# A minibinder against a DUF2383 protein

The binder covers a mostly helical surface of the DUF2383 domain-containing protein from Saccharophagus degradans. Its two helices lie against a largely nonpolar stretch of one target helix and reach charged residues nearby.

Target sequence: MNSQAKPSLKTNLEAVRFNKEVEIPKDKDYLTHLNDLVRALNSSIHFYRAANQDVPNVLLAGVFNEIAESHRMCVEALQPFITYTVGEPEEGNSFAVELRKVYASVLACIKSDTELTYLSNLEEVEDKLLELCDRALEENIPVTCRVIVNEVRASIQVSHDRMLGILRARERLAS

Starting binder: MIERAIRLLRAAGAFMDFIDDDDRRRDDDDDDESSRRRREYRDEIAERLLEALKRLLEELRRRR

Predicted starting complex, target first:
């Protein structure tokens, strides 16, 4: 349901077209923030899939795959808004998240606790994703976009809390 | 080789911390051209670090 942009989108095209003349793109910060969020989500999916392949714990690998799929669905929910506004989807990556991904992969080859390495770095990525949602929401964005970003934020909050919980549980065992 | 790997990891870690701090700043007074040049400079550094880390990762995986 959340990623479906079919009959209701077509029904709303005339309303969006009508409001297009009133819509003034004097400040494009919300589009910049929305593109940044999608780029970070794209890179986060790559990161979770890389972590899934590197960790031996099957249950943890399963969690990474589930979160990657959840983030993919978040991108699907955001892309129609970008496509309608810009004319093409945002398929790029976040250099910051890609850098953290490769940094974590290098550390995982060197450090003895591969799973802790991925957990801590992926939790940082989830924090960044929430910050990007908040920055987009701080702008004066269209109501339909705000609804979508809030739904995306709620989904990322779930994945963030899940990752933080696993990280905390592991830290308690280490004490 | 190991010393170069440590320096690269230290530089990448510091740069990621810098990006996080820079992203959290709210610069209301920066003009568009200054902001664009700063973002381009950060992206250029990130690309160089990313390429260096990828080469290191390939090297580490070959040794395993």
């Amino acid at each position: 349901m959340n990623s479906q942009a079919k009959p209701s989108l077509k029904t709303n095209l005339e309303a969006v077209r009508f409001n297009k003349e009133v819509e003034i793109p004097k400040d494009k910060d919300y589009l910049t923030h929305l593109n940044d969020l999608v780029r970070a989500l794209n890179s986060s999916i790559h990161f979770y899939r890389a972590a899934n392949q590197d960790v031996p714990n099957v249950l943890l690998a399963g969690v990474f795959n589930e979160i990657a799929e959840s983030h993919r669905m978040c991108v699907e929910a955001l892309q129609p808004f970008i496509t309608y506004t810009v004319g093409e989807p945002e398929e790029g990556n976040s250099f910051a998240v890609e850098l953290r991904k490769v940094y974590a992969s290098v550390l995982a080859c060197i450090k003895s606790d591969t799973e802790l390495t991925y957990l801590s770095n992926l939790e940082e990525v989830e924090d960044k994703l929430l910050e990007l949602c908040d920055r987009a929401l701080e702008e004066n964005i269209p109501v339909t976009c705000r609804v979508i970003v809030n739904e995306v934020r709620a989904s990322i909050q779930v994945s963030h809390d899940r990752m933080l919980g696993i990280l905390r549980a592991r830290e308690r065992l280490a004490s | 080789m190991i010393e170069r790997a440590i320096r690269l990891l230290r530089a990448a870690g510091a740069f990621m911390d810098f990006i996080d701090d820079d992203d959290r700043r709210r610069d209301d007074d920066d003009d568009d051209e200054s902001s664009r040049r700063r973002r381009e400079y950060r992206d250029e550094i990130a690309e160089r670090l990313l390429e260096a880390l990828k080469r290191l990762l390939e090297e580490l995986r070959r040794r395993r």

All structures and binding effects described here are computed, and none is measured. Each round makes one or more swaps in the template, the best binder so far. Swapped residues always belong to the binder, and their contact partners to the target.

## Helix 2 opposite target V102 and V106

Problem 1. Binder L53 rests against target V102 and Y103. What does L53Q do?

Solution. It brings a large predicted loss. Q53 reaches the same residues, while binder L60 loses target I110. A polar amide is probably a poor substitute for leucine on this nonpolar patch.

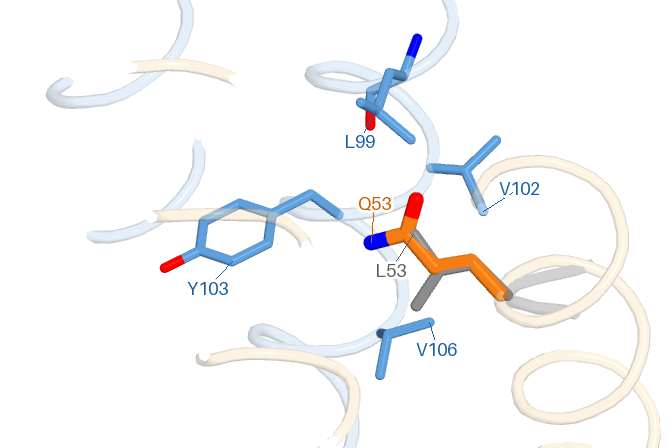
L53Q beside target L99, V102, Y103 and V106, with the old side chain gray, the new one orange and target residues blue. Here and below, any dashes link polar atoms that lie close in one sampled model; the text counts only contacts that most of the models share.

Problem 2. Binder L53 meets target V102 and Y103, and binder L56 meets V106. How do L53V and L56I fare together?

Solution. Predicted affinity decreases sharply, and the binder cannot be placed reliably. Both new side chains branch close to the backbone, which may suit the helix and its fit less well, but their effects cannot be separated.

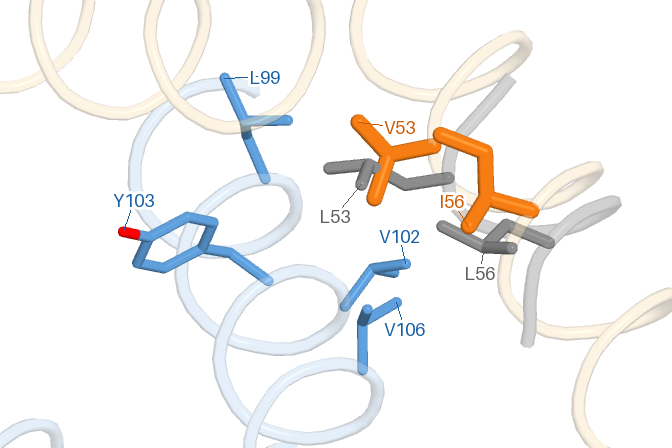
L53V and L56I with target L99, V102, Y103 and V106.

Problem 3. Binder K54 lies against target V102. What follows from reversing its charge with K54E?

Solution. The result is a predicted gain, and K54E enters the template. E54 still touches V102, while binder D20 loses its salt bridge to target R100. These contacts do not explain the gain.

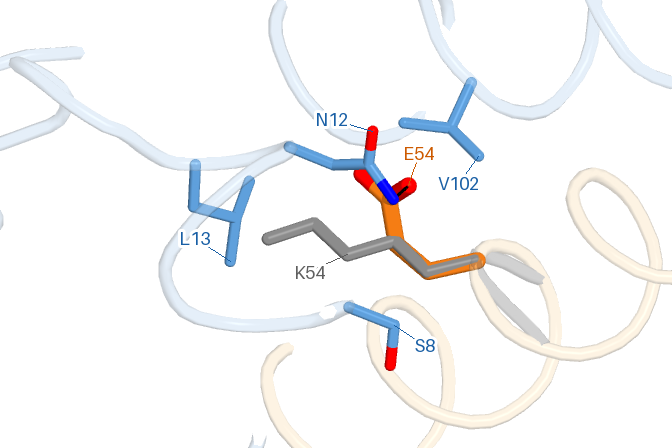
K54E near target S8, N12, L13 and V102, with the old binder laid onto the new pose.

## Positions across both helices

Problem 4. Binder I6, in helix 1, has no lasting contact with the target. Does I6R matter?

Solution. It is predicted to be harmless, but the template stays as it is. R6 also finds no steady partner, which probably explains the tolerance. Elsewhere, binder A12 gains target Y103, and binder R26 loses its salt bridge to E138.

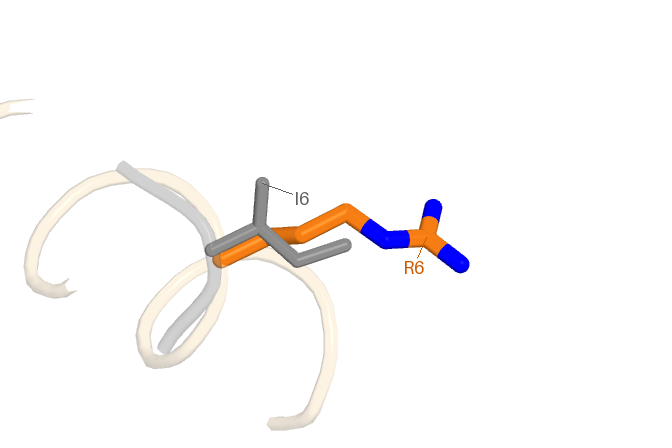
I6R, with no target residue near enough to draw.

Problem 5. Binder D23 forms a salt bridge with target K128 and a backbone hydrogen bond to R135, while binder L50 touches L13, F95, L99 and V102. What comes of D23E with L50A?

Solution. Predicted affinity holds about level, and neither swap is kept. E23 retains the K128 bridge without the hydrogen bond, and A50 touches only L99. Binder L53 gains target V106, which may partly compensate.

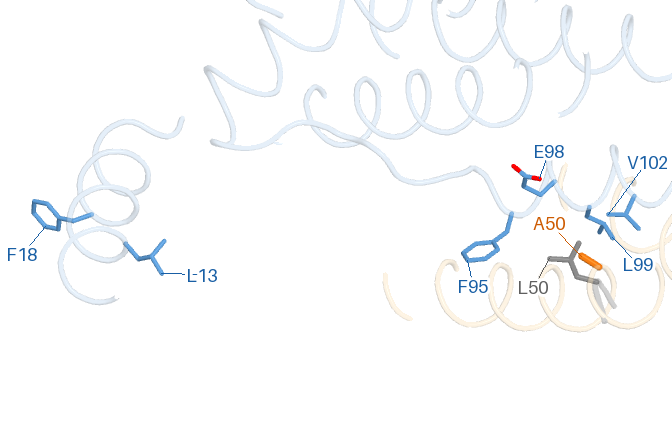
L50A among target L13, F18, F95, E98, L99 and V102.

Problem 6. Binder D17 has no steady partner, whereas L57 sits on target S105 and V106. What is the effect of D17N with L57G?

Solution. The pair is predicted to be harmful. N17 stays free, G57 only grazes V106, and binder L9 and L49 lose target L107 and L99, respectively. Glycine removes a nonpolar side chain and tends to loosen helices, making it the likelier cause, though it is not tested alone.

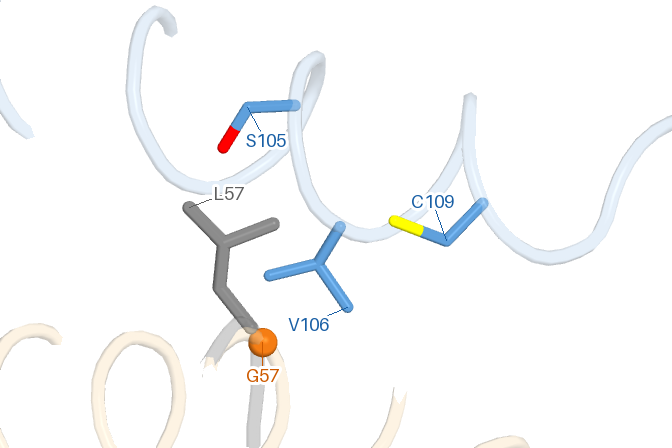
L57G opposite target S105, V106 and C109.

## Along helix 2 and its tail

Problem 7. Binder R64, in the terminal loop, makes no consistent target contact. What does R64Q change?

Solution. Predicted binding is about the same, so R64 stays. Q64 forms a hydrogen bond to the backbone of target C109, but at a probably mobile chain end this may be worth little more than a bond to water.

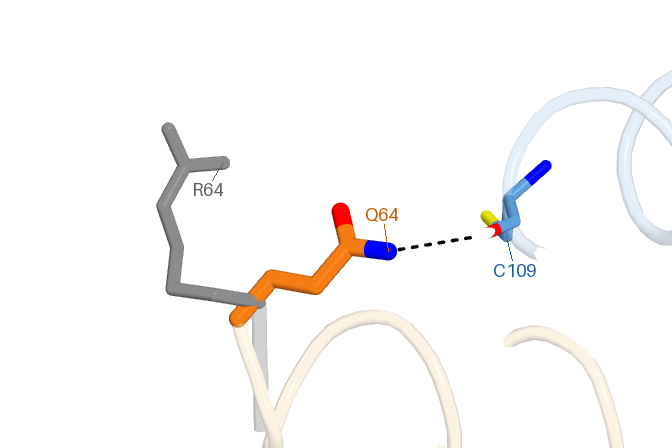
R64Q next to target C109.

Problem 8. Binder E51 only brushes target L9. How does the charge reversal E51K turn out?

Solution. The swap is predicted to be neutral and is not adopted. K51 has no steady contact, and binder D20 trades its salt bridge with target K128 for one with R100, also nearing the like-charged E124. Position 51 seems too peripheral for its charge to matter much.

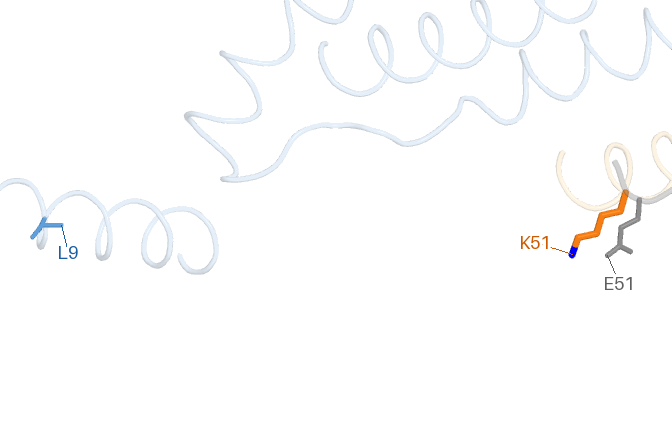
E51K next to target L9.

Problem 9. Binder D43 leans on target F95, and binder L57 on S105 and V106. What happens with D43A and L57I?

Solution. A large predicted loss follows. A43 still meets F95, and I57 keeps both partners and adds C109, while binder R26 loses its bridge to target E138. Isoleucine's shape may fit poorly despite the added contact, but D43A could also be responsible.

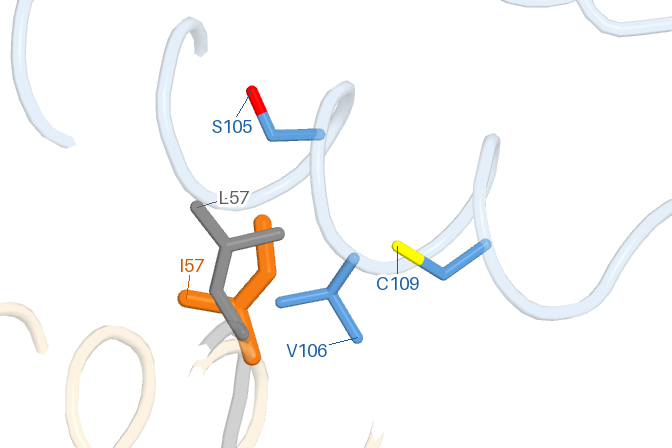
L57I with target S105, V106 and C109.

Problem 10. Binder E58 has no regular partner on the target. What does E58I do?

Solution. Predicted affinity hardly moves, and the template is unchanged. I58 makes no steady contact either, so its nonpolar surface apparently has nothing to cover.

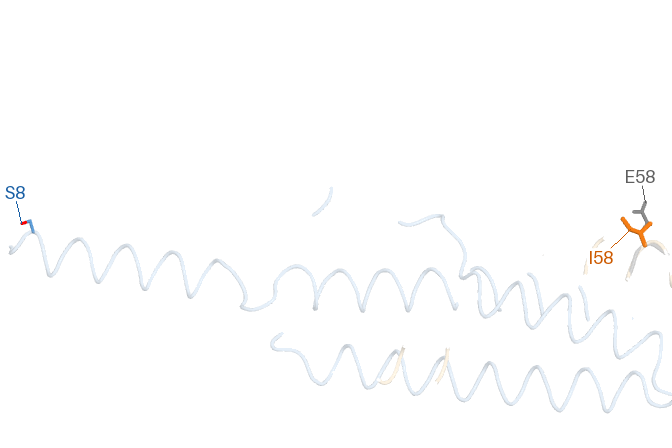
E58I near target S8.

## The target helix from F95 to V106

Problem 11. Binder D17 lacks a steady contact, and L53 lies on target V102 and Y103. How does D17W with L53D fare?

Solution. The combination is predicted to be very harmful, and no dependable bound arrangement emerges. Burying aspartate's charge on a nonpolar patch is the likely cost, in line with L53Q, although the tryptophan may contribute.

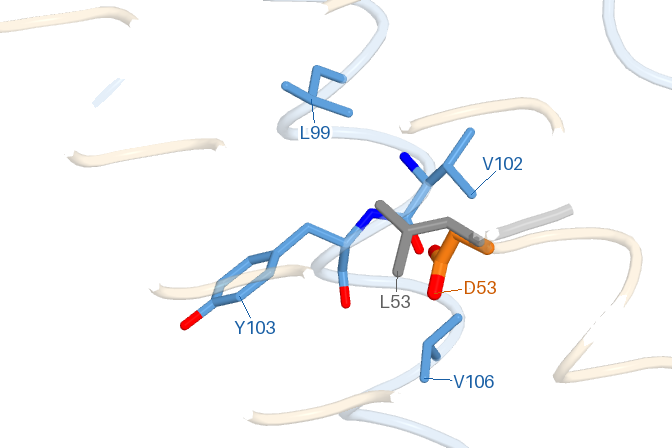
L53D with target L99, V102, Y103 and V106, the variant laid onto the earlier design's pose.

Problem 12. Binder E47 contacts target F95. What is the result of E47F?

Solution. There is no clear predicted gain or loss, so E47 remains. F47 touches target L13 and R17 as well as F95, and binder L53 adds V106. The contacts leave it unclear why the wider coverage brings no benefit.

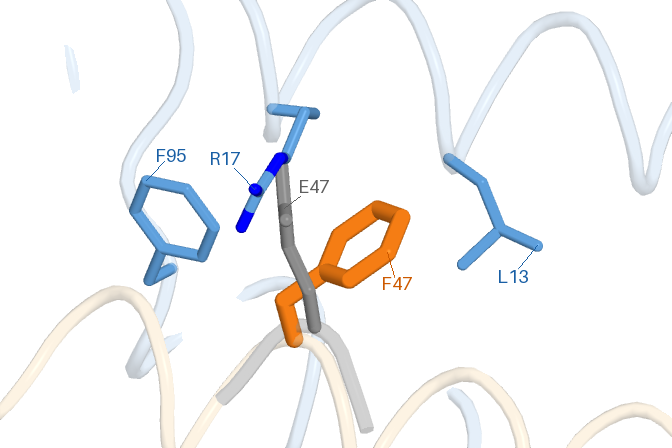
E47F among target L13, R17 and F95.

Problem 13. In helix 1, binder A12 skims target L99 and Y103, and binder I19 rests on A96. What do A12Y and I19Y do together?

Solution. Predicted affinity decreases steeply. Y19 keeps A96, and Y12 settles on target L99, R100 and Y103, exactly the partners that binder M16 now loses. The ring at position 12 seems to crowd out the methionine, though neither tyrosine is tested alone.

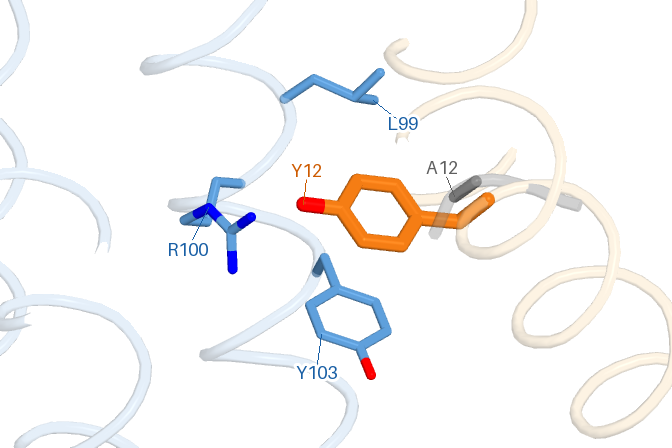
A12Y against target L99, R100 and Y103.

Problem 14. Binder L57 covers target S105 and V106. How does L57V compare?

Solution. It gives a predicted loss. V57 keeps both partners, but binder L53 loses target Y103. Together with the glycine and isoleucine rounds, this suggests that the site prefers leucine's reach and its lack of branching next to the backbone.

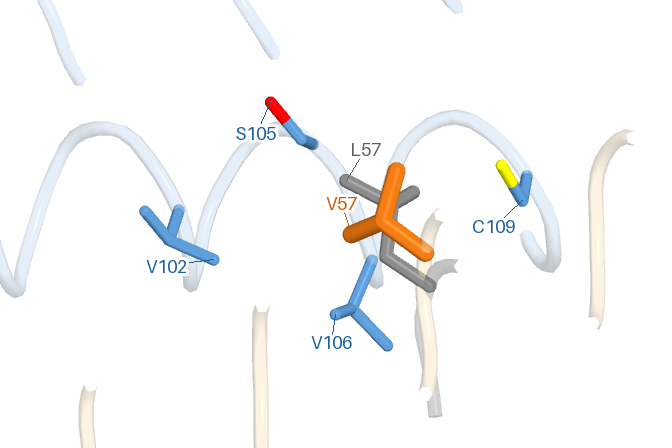
L57V with target V102, S105, V106 and C109.

Problem 15. Binder L56 sits against target V106, while binder E58 has no steady contact. What follows from L56M with E58D?

Solution. Predicted affinity increases, and both swaps join the template. M56 only brushes V106, D58 stays free, and binder L53 gains V106. Flexible methionine may let L53 settle more closely, but that contact also appears in neutral rounds, and neither swap can be credited alone.

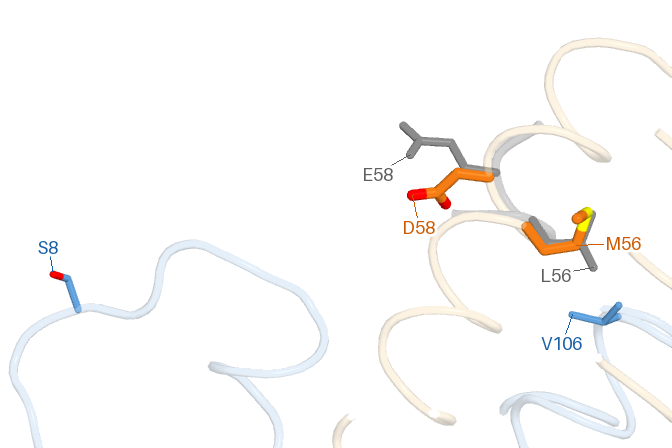
L56M and E58D with target S8 and V106.

Problem 16. Binder M16 spans target L99, R100 and Y103. What does M16L do?

Solution. The swap is predicted to be harmful, so M16 stays. L16 has the same partners, and binder A12 gains Y103, so the contacts offer little explanation. Unbranched methionine may simply follow this surface better.

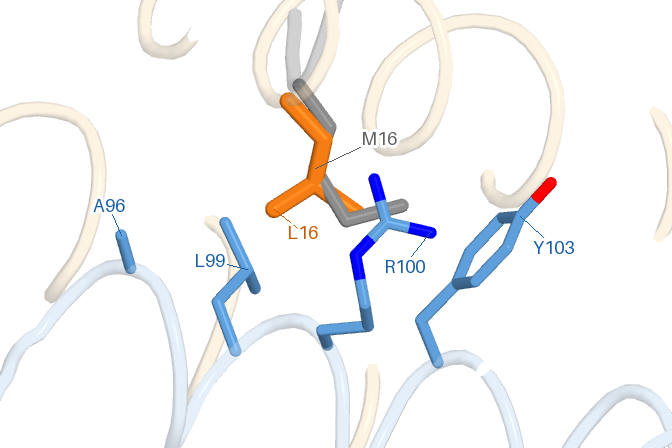
M16L with target A96, L99, R100 and Y103.

## The interface as a whole

The best design overall carries K54E, L56M and E58D. It shows a predicted gain over the start, and its interface is modelled with confidence.

Final binder: MIERAIRLLRAAGAFMDFIDDDDRRRDDDDDDESSRRRREYRDEIAERLLEALERMLDELRRRR

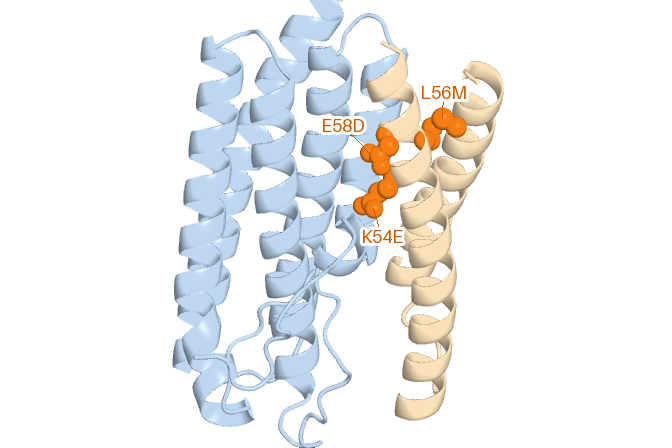
The final complex, with the target pale blue, the binder pale orange and side chains that differ from the start as orange spheres.

The predictions favor a closely fitted nonpolar face against target L99, V102, Y103 and V106. Single swaps point to binder L53, L57 and M16 as carrying it, with leucine preferred at the first two and methionine at the third. Binder L9, F15, L49 and L60 extend this face, and binder D23, R24, R39 and R61 form salt bridges around it, though none of these is tested alone.

Beside that core, the predictions favor glutamate over lysine at binder position 54, and methionine at 56 together with aspartate at 58. Binder positions 6, 47, 51 and 64 tolerate the swaps tried, as do 23 and 50 when changed together.

They argue against polar or charged side chains at position 53, against glycine or branching next to the backbone among the helix 2 core leucines, and against paired bulky rings at 12 and 19. Predicted binding appears to depend more on preserving the shape of the core than on adding contacts at its edge.